# Reading a nanobody interface with glutaredoxin-1

Target, glutaredoxin-1: MAQEFVTARIKGDKVVVFLKPLCPYCVMAKDVLSKYGFKSGHLEFIDITGRDDMSEIQDYLNKITGERTVPRVFIGKKCVGGGSDVKALDKSGKLEGMLKSIGSLQ

Starting nanobody: QLQLVESGGGLVQAGGSMRLSCAASGTIFGYLMGWHRQAPGKQRELVAKIGFAWAIYDDSVKGRFTISRDNTKNTVYLQMNSLKVEDTAVYYCAADLDYNGLPDYWGQGTQVTVSS

This is the structural model for those sequences.
Amino acid sequence: MAQEFVTARIKGDKVVVFLKPLCPYCVMAKDVLSKYGFKSGHLEFIDITGRDDMSEIQDYLNKITGERTVPRVFIGKKCVGGGSDVKALDKSGKLEGMLKSIGSLQ
Amino acid sequence: QLQLVESGGGLVQAGGSMRLSCAASGTIFGYLMGWHRQAPGKQRELVAKIGFAWAIYDDSVKGRFTISRDNTKNTVYLQMNSLKVEDTAVYYCAADLDYNGLPDYWGQGTQVTVSS
């Protein structure tokens, strides 16, 4: 269930963030990413708060990324880390190029 | 349940300024906040929206309106300068937790009337 839930949402041409919407680092990730002009359906925030399988989802995310914490940010099929990682990519100027390269913008 | 209450509307002469306030009943941290307006006979339209570190404006108000937020007071503001008759509308505060353009909460609205 948790593996299927996570893998079904990760796609090569979109950004997917597993998050709890009011967590401070999750807010950071939402804010950094949402300023870009994504194609419809190519930026997706997955709220895991209050799900019966939340712990299993976080365990699976830990298995595939090395971190159990949210947010877990996937650009295409690659996990780039959490909120601070995506902010750092933005500040360094790399983020937009990564988003364009997977075909997610516009 | 977040309640939003707008204030500061009224009558103003063209070329004038007005500041709208939106007081929230709880934290606005984590929400994409926005102002929308609905003129007579028109659909409700986005005026401005503000995240944590950025703001976006409708082209019709760029350079004249400024959205701001104070998360410690749970209040959002819309400073409106160089007002035009075309800005006459009911202005609504909105809160969008998922950043999906479908606000979860709306205020009751405040009337802004710009006279020539």
């Amino acid at each position: 269930m948790a593996q299927e839930f996570v893998t079904a949402r990760i796609k090569g041409d979109k950004v997917v963030v597993f998050l709890k919407p009011l967590c401070p680092y999750c807010v950071m990730a939402k804010d950094v990413l949402s300023k870009y002009g994504f194609k419809s359906g190519h930026l997706e925030f997955i709220d895991i708060t209050g799900r019966d399988d939340m712990s299993e989802i976080q365990d699976y995310l830990n298995k595939i990324t090395g971190e159990r914490t949210v947010p877990r940010v996937f650009i295409g099929k690659k996990c780039v880390g959490g909120g601070s990682d995506v902010k750092a990519l933005d500040k360094s100027g790399k983020l937009e190029g990564m988003l364009k390269s997977i075909g997610s913008l516009q | 349940q977040l309640q939003l209450v707008e204030s500061g509307g009224g009558l103003v002469q063209a070329g004038g300024s007005m500041r709208l306030s939106c007081a929230a009943s709880g934290t606005i941290f984590g929400y994409l906040m926005g102002w929308h307006r609905q003129a007579p006979g028109k659909q409700r339209e986005l005026v401005a929206k503000i995240g944590f570190a950025w703001a976006i404006y409708d082209d019709s108000v760029k350079g004249r309106f400024t959205i701001s937020r104070d998360n410690t007071k749970n209040t959002v503001y819309l400073q409106m300068n160089s007002l035009k008759v075309e800005d006459t509308a009911v202005y609504y505060c909105a809160a969008d937790l998922d950043y999906n353009g479908l606000p979860d909460y709306w205020g009751q609205g405040t009337q802004v009337t710009v006279s020539s």

The site centred on a helical stretch of the target bearing P24, V27, K30, D31, S34 and K35, flanked by loop residues P21 and L22 and strand residues F45 and D47. The nanobody approached it with all three binding loops, CDR1, CDR2 and CDR3. Numbering here is sequential along each chain and follows no antibody scheme.

All structures and outcomes were computed by prediction, and none was measured. Each variant was made from, and compared with, the working design, meaning the best sequence up to that point.

## CDR2 and CDR3 around the helix

G51→K in CDR2, together with L97→Q in CDR3, was predicted to strongly disfavor binding. Binder G51 had only grazed target D31, whereas L97 had rested against target P21 and L22 and hydrogen-bonded through its backbone to target K30. The variant could not be placed reliably, and the cost could not be divided between the replacements.

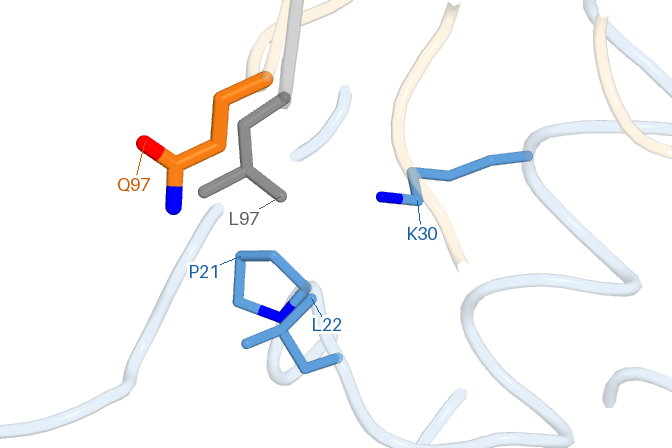
L97→Q overlaid on the earlier pose, with the old side chain gray, the new one orange, and target P21, L22 and K30 blue. These views use one predicted model apiece and draw its polar contacts as dashes; the text goes by what most predictions agree on, which may be fewer bonds.

Had the binder taken on G51→R and F52→N, the expected result would have been a large loss of binding. Binder F52 had lain against target D31 and made a backbone hydrogen bond to it. No dependable pose emerged, so crowding by arginine and removal of the aromatic ring both remained possible causes.

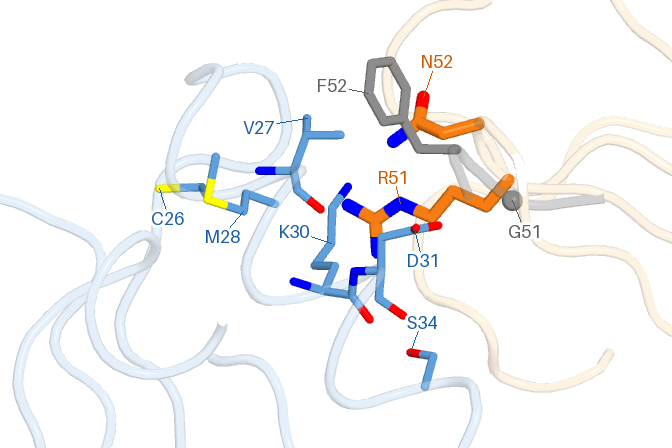
G51→R and F52→N overlaid on the earlier pose, near target V27, K30 and D31.

For L97→E alone, the predicted consequence for complex formation was a loss. The new contacts were uncertain, but glutamate put a charge where leucine had met the nonpolar target residues P21 and L22. Nearby target K30 apparently offered too little compensation; its hydrogen bond had been to the binder's backbone, which required no acidic side chain.

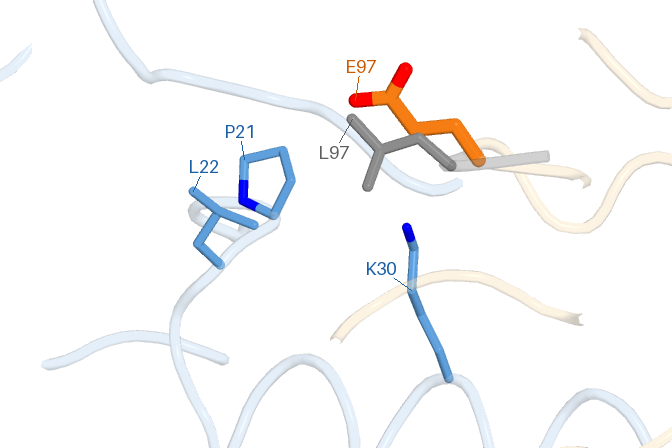
L97→E beside target P21, L22 and K30.

Relative to the working design, the variant with F52→Y and Y99→K greatly reduced modelled binding. Binder Y99 had covered target K30 and S34 and hydrogen-bonded to target D31. Lysine removed that ring and may have brought like charges together at target K30, although the paired replacements and an unresolved pose left this unproven.

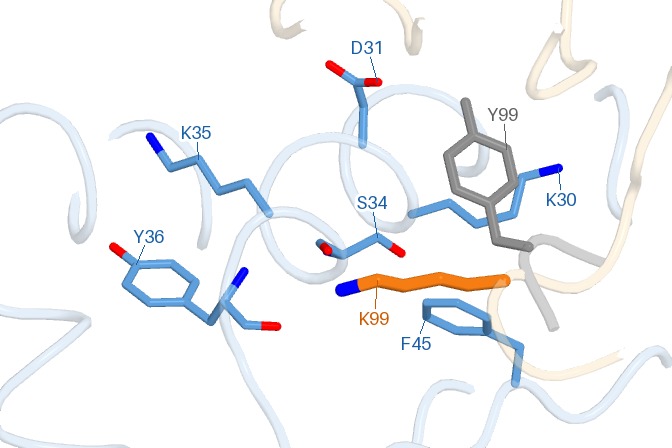
Y99→K overlaid on the earlier pose, among target K30, D31, S34 and F45.

G51→F by itself strongly disfavored predicted binding. Glycine had scarcely touched target D31, yet the phenylalanine variant found no convincing placement. Glycine fits tight spaces and allows unusual backbone angles, so a need for either could explain why all three variants with a large residue here fared badly.

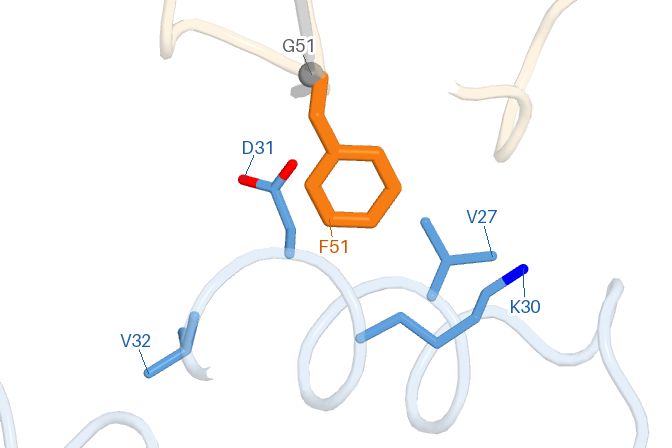
G51→F overlaid on the earlier pose, near target V27, K30, D31 and V32.

Adopting G51→K with L97→Y would have meant a large loss of computed binding. Leucine's fit against target P21 and L22 gave way to an uncertain arrangement. Because a large residue at binder position 51 had already been costly alone, this variant said little about tyrosine at 97.

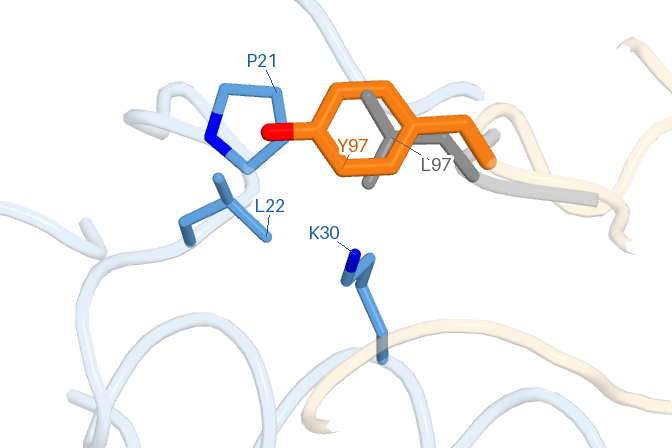
L97→Y overlaid on the earlier pose, beside target P21, L22 and K30.

## The aromatic contacts of the three loops

The predicted consequence of F29→H, in CDR1, was a loss of binding. Binder F29 had leaned on target P24 and V27, a small hydrophobic patch. Histidine could not be positioned with confidence, but its smaller, more polar ring was plausibly a poorer match for these hydrocarbon side chains.

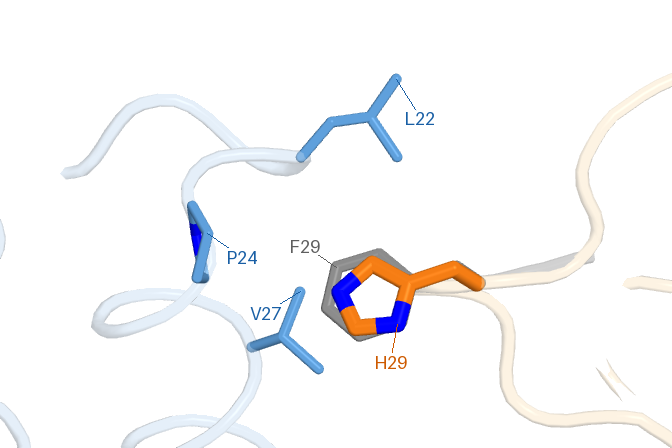
F29→H near target L22, P24 and V27.

Compared with the working design, W54→E with Y99→Q sharply reduced expected binding. Binder W54 had spread across target D31, S34 and K35, hydrogen-bonding to both the backbone and side chain of D31. The variant, which had no reliable pose, removed two broad rings from the helix and may also have set glutamate against that aspartate.

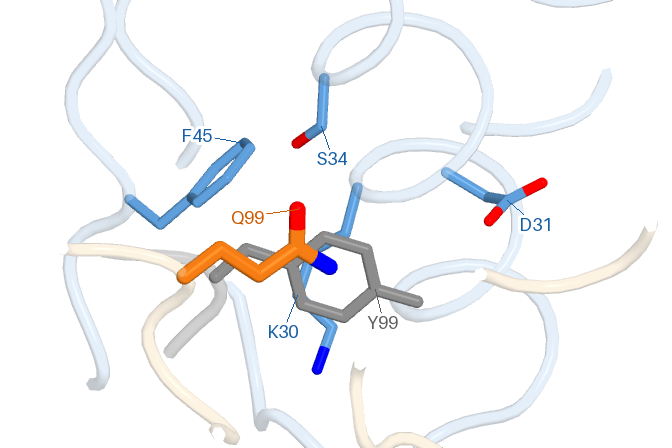
Y99→Q overlaid on the earlier pose, near target K30, D31, S34 and F45.

F29→D combined with F52→Q was predicted to disfavor binding. Polar side chains replaced the rings that had met target P24, V27 and D31, and the resulting geometry was unclear. Lost nonpolar contact was a reasonable explanation, though neither replacement was isolated.

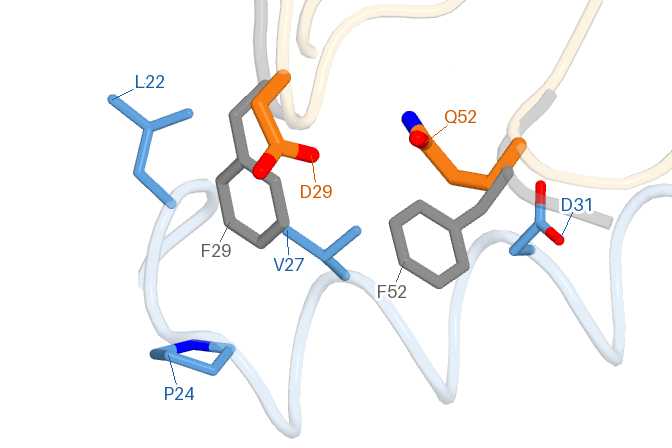
F52→Q and F29→D with target L22, P24, V27 and D31.

Had the binder acquired F52→N and L97→W, a large loss of binding would have been expected. No trustworthy pose was obtained. Tryptophan, though hydrophobic, may have been too bulky for leucine's place by target P21 and L22, or the missing ring beside target D31 may have mattered more. The starting sequence remained the working design.

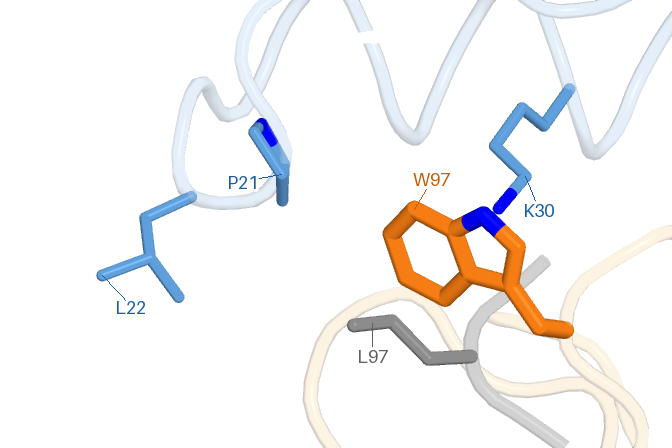
L97→W beside target P21, L22 and K30.

## CDR3 beside the target's loop and strands

For D98→N, the computed consequence for complex formation was a large gain. Binder D98 had only brushed target F45, and asparagine just brushed target P21 and F45, so direct contacts explained little. Asparagine has nearly the shape of aspartate without its charge, which suggested relief of repulsion from nearby target D47 or a lower cost of shedding water. This variant became the working design.

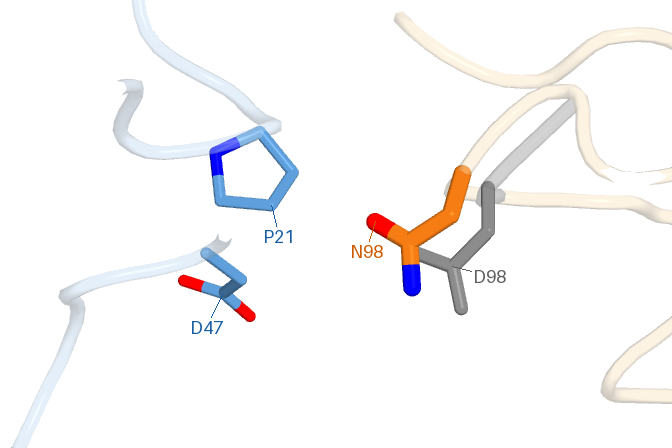
D98→N near target P21 and D47.

Against that new working design, L97→D greatly reduced predicted binding. Its pose was unresolved, but a short, charged side chain seemed ill suited to covering target P21 and L22. Both acids had now been unfavorable as single replacements at binder position 97, supporting a preference for nonpolar contact.

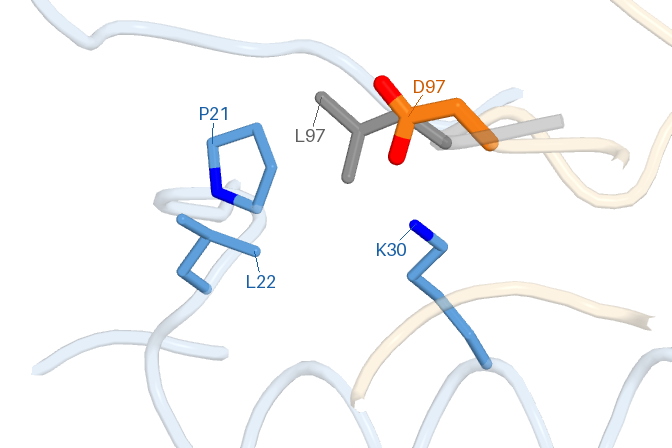
L97→D beside target P21, L22 and K30.

## The helix face around target D31

F29→Y together with W54→Q strongly disfavored modelled binding. Tyrosine added a hydroxyl to the ring that had met target P24 and V27, while glutamine offered far less surface than tryptophan had laid across target D31, S34 and K35. Either could have hurt, and there was no credible pose to inspect.

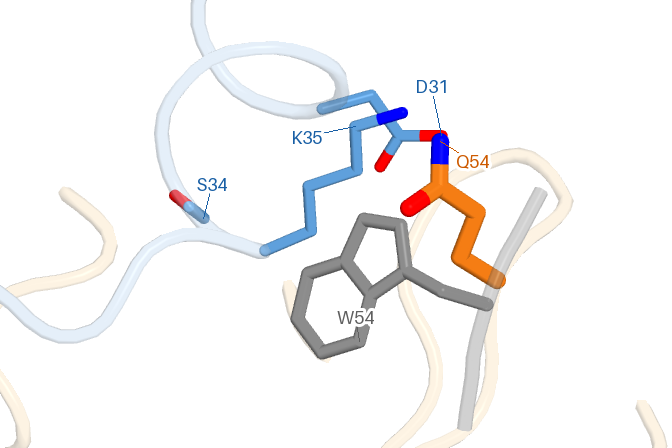
W54→Q near target D31, S34 and K35.

Taking on F29→V and A53→H would have brought a loss of predicted binding. Valine gave up the contact with target P24 and V27 and merely grazed target L22. Histidine hydrogen-bonded to target D31, where alanine had used its backbone, but binder W54 stopped packing against that aspartate and binder Y99 lost its hydrogen bond to it. The new bond apparently did not offset the wider disruption.

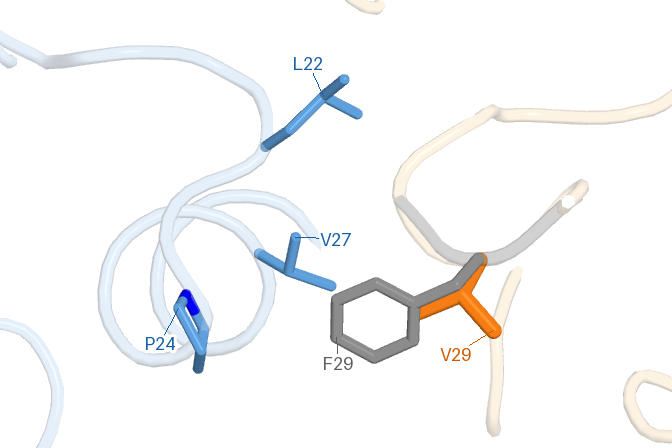
F29→V near target L22, P24 and V27.

The expected consequence of L97→M with Y99→E was a large loss of binding. In the working design, binder Y99 lay against target F45 as well as K30 and S34. Methionine kept position 97 nonpolar, so suspicion fell on trading a ring for an acid near target D31, but the pose was uncertain and methionine could not be cleared.

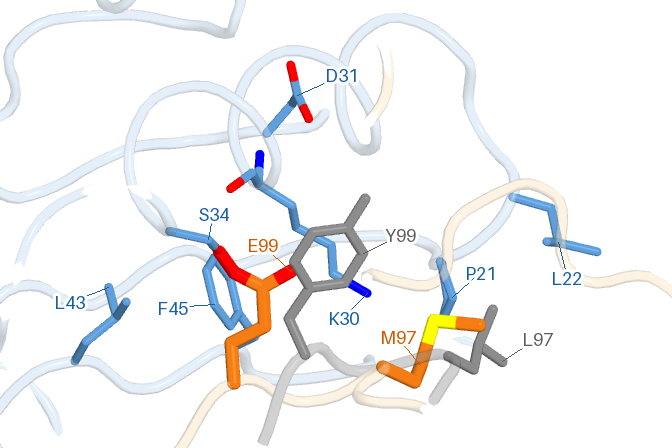
Y99→E and L97→M among target P21, L22, K30, D31, S34 and F45.

Relative to the working design, F52→R with Y99→E steeply reduced computed binding. Binder F52 had been resting on target V27 and D31. Arginine and glutamate might seem natural partners for target D31 and K30, yet no well-defined complex resulted, suggesting that opposite charges were a poor substitute for ring packing here.

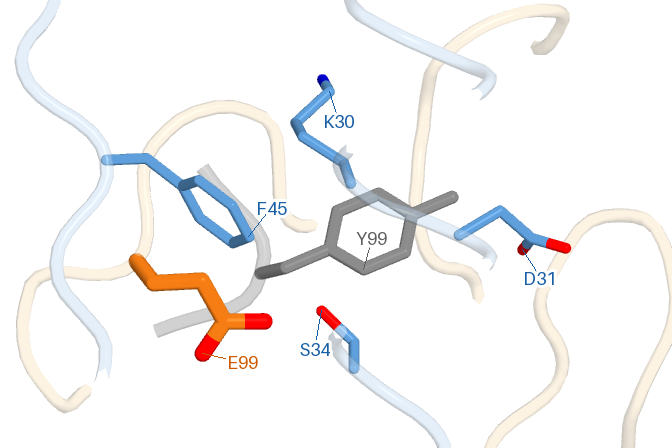
Y99→E overlaid on the earlier pose, near target K30, D31, S34 and F45.

F52→Y together with A53→T was predicted to favor binding. Tyrosine preserved the packing against target V27 and D31 and the backbone bond to D31. Threonine kept alanine's backbone bond and added a side-chain hydrogen bond to the same aspartate, while binder Y99 lost its own. The threonine hydroxyl was a plausible contributor, though the gain belonged to the pair, and both replacements were carried forward. In hindsight, Y99→K was the likelier liability in the earlier variant containing F52→Y.

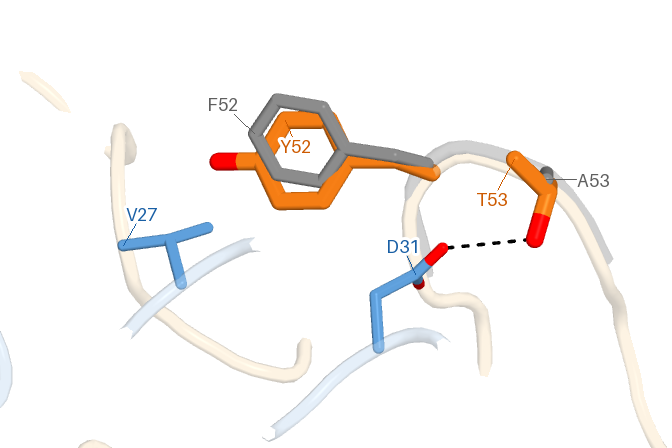
F52→Y and A53→T beside target V27 and D31.

## CDR2 and CDR3 between the helix and the strands

Had the binder taken on I56→K and N98→I, the expected result would have been improved binding, and so both entered the working design. Binder I56 had hardly reached target S34, whereas lysine hydrogen-bonded to its backbone and lay along target K35. Lysine's long hydrocarbon stem can pack even against another lysine while its tip reaches a carbonyl. At binder position 98, isoleucine turned glancing contacts with target P21, F45 and D47 into close packing, as suited the proline and phenylalanine rings. The two contributions were not separated.

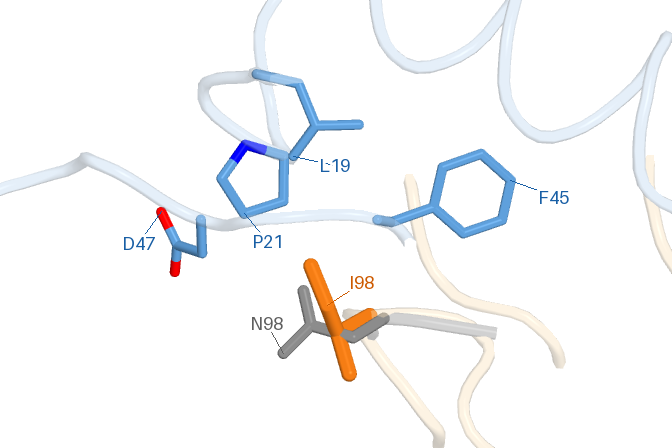
N98→I among target L19, P21, F45 and D47.

For Y52→R with Y99→Q, the predicted consequence for complex formation was a large loss. Arginine held on to target D31 but no longer covered V27. Glutamine still met target K30 and F45 and hydrogen-bonded to S34, and binder N100 gained a bond to the backbone of target F45. However, binder F29 lost its packing on target P24, and binder K56 its bond to target S34. The added hydrogen bonds seemingly could not repay a poorer fit across the site, and neither replacement was kept.

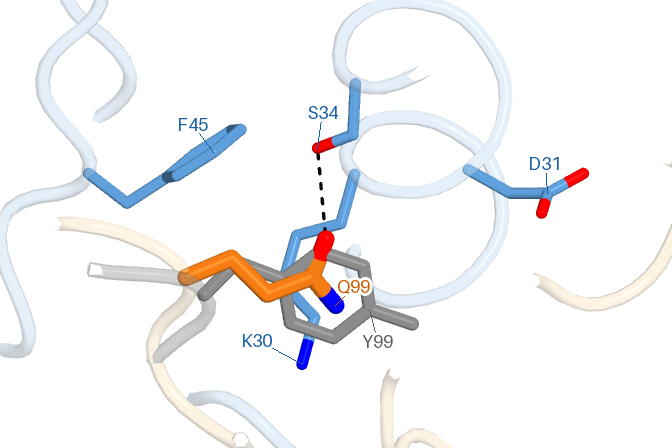
Y99→Q near target K30, D31, S34 and F45.

## The whole interface

The best design carried F52→Y, A53→T, I56→K and D98→I, the last by way of asparagine. Its predicted binding was far better than that of the start, and its interface was modelled with confidence.

Final nanobody: QLQLVESGGGLVQAGGSMRLSCAASGTIFGYLMGWHRQAPGKQRELVAKIGYTWAKYDDSVKGRFTISRDNTKNTVYLQMNSLKVEDTAVYYCAADLIYNGLPDYWGQGTQVTVSS

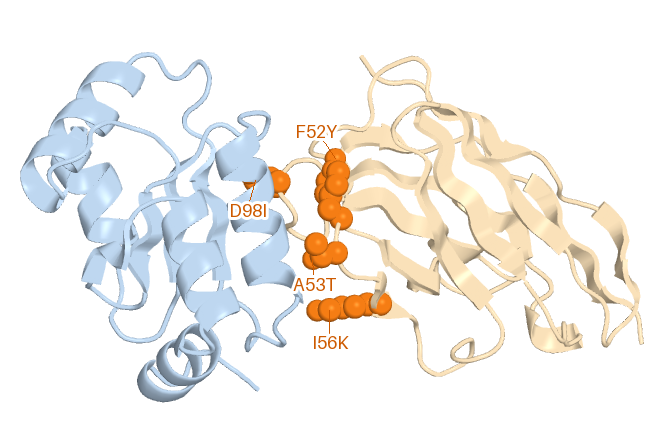
The final complex, with the target pale blue, the binder pale orange and the side chains that differ from the start as orange spheres.

The predictions favored a binder that surrounded target D31 with hydrogen bonds from CDR2 and covered the neighboring helix with rings. That meant phenylalanine at binder position 29 for target P24 and V27, an aromatic residue at 52, tryptophan at 54, and tyrosine at 99 for target K30, S34 and F45. In CDR3 they also favored leucine at 97 against target P21 and L22, and an uncharged residue at 98. Threonine at 53, lysine at 56 and isoleucine at 98 each added contacts, though each was supported only as part of a pair.

They argued against bulk at binder position 51, acids at 97 or 98, and trading the interface rings for smaller or charged side chains, with most of the ring evidence coming from paired replacements. Although the target's helix displayed several charges, the designs predicted to bind it best relied on close packing and well-placed hydrogen bonds, many involving the backbone.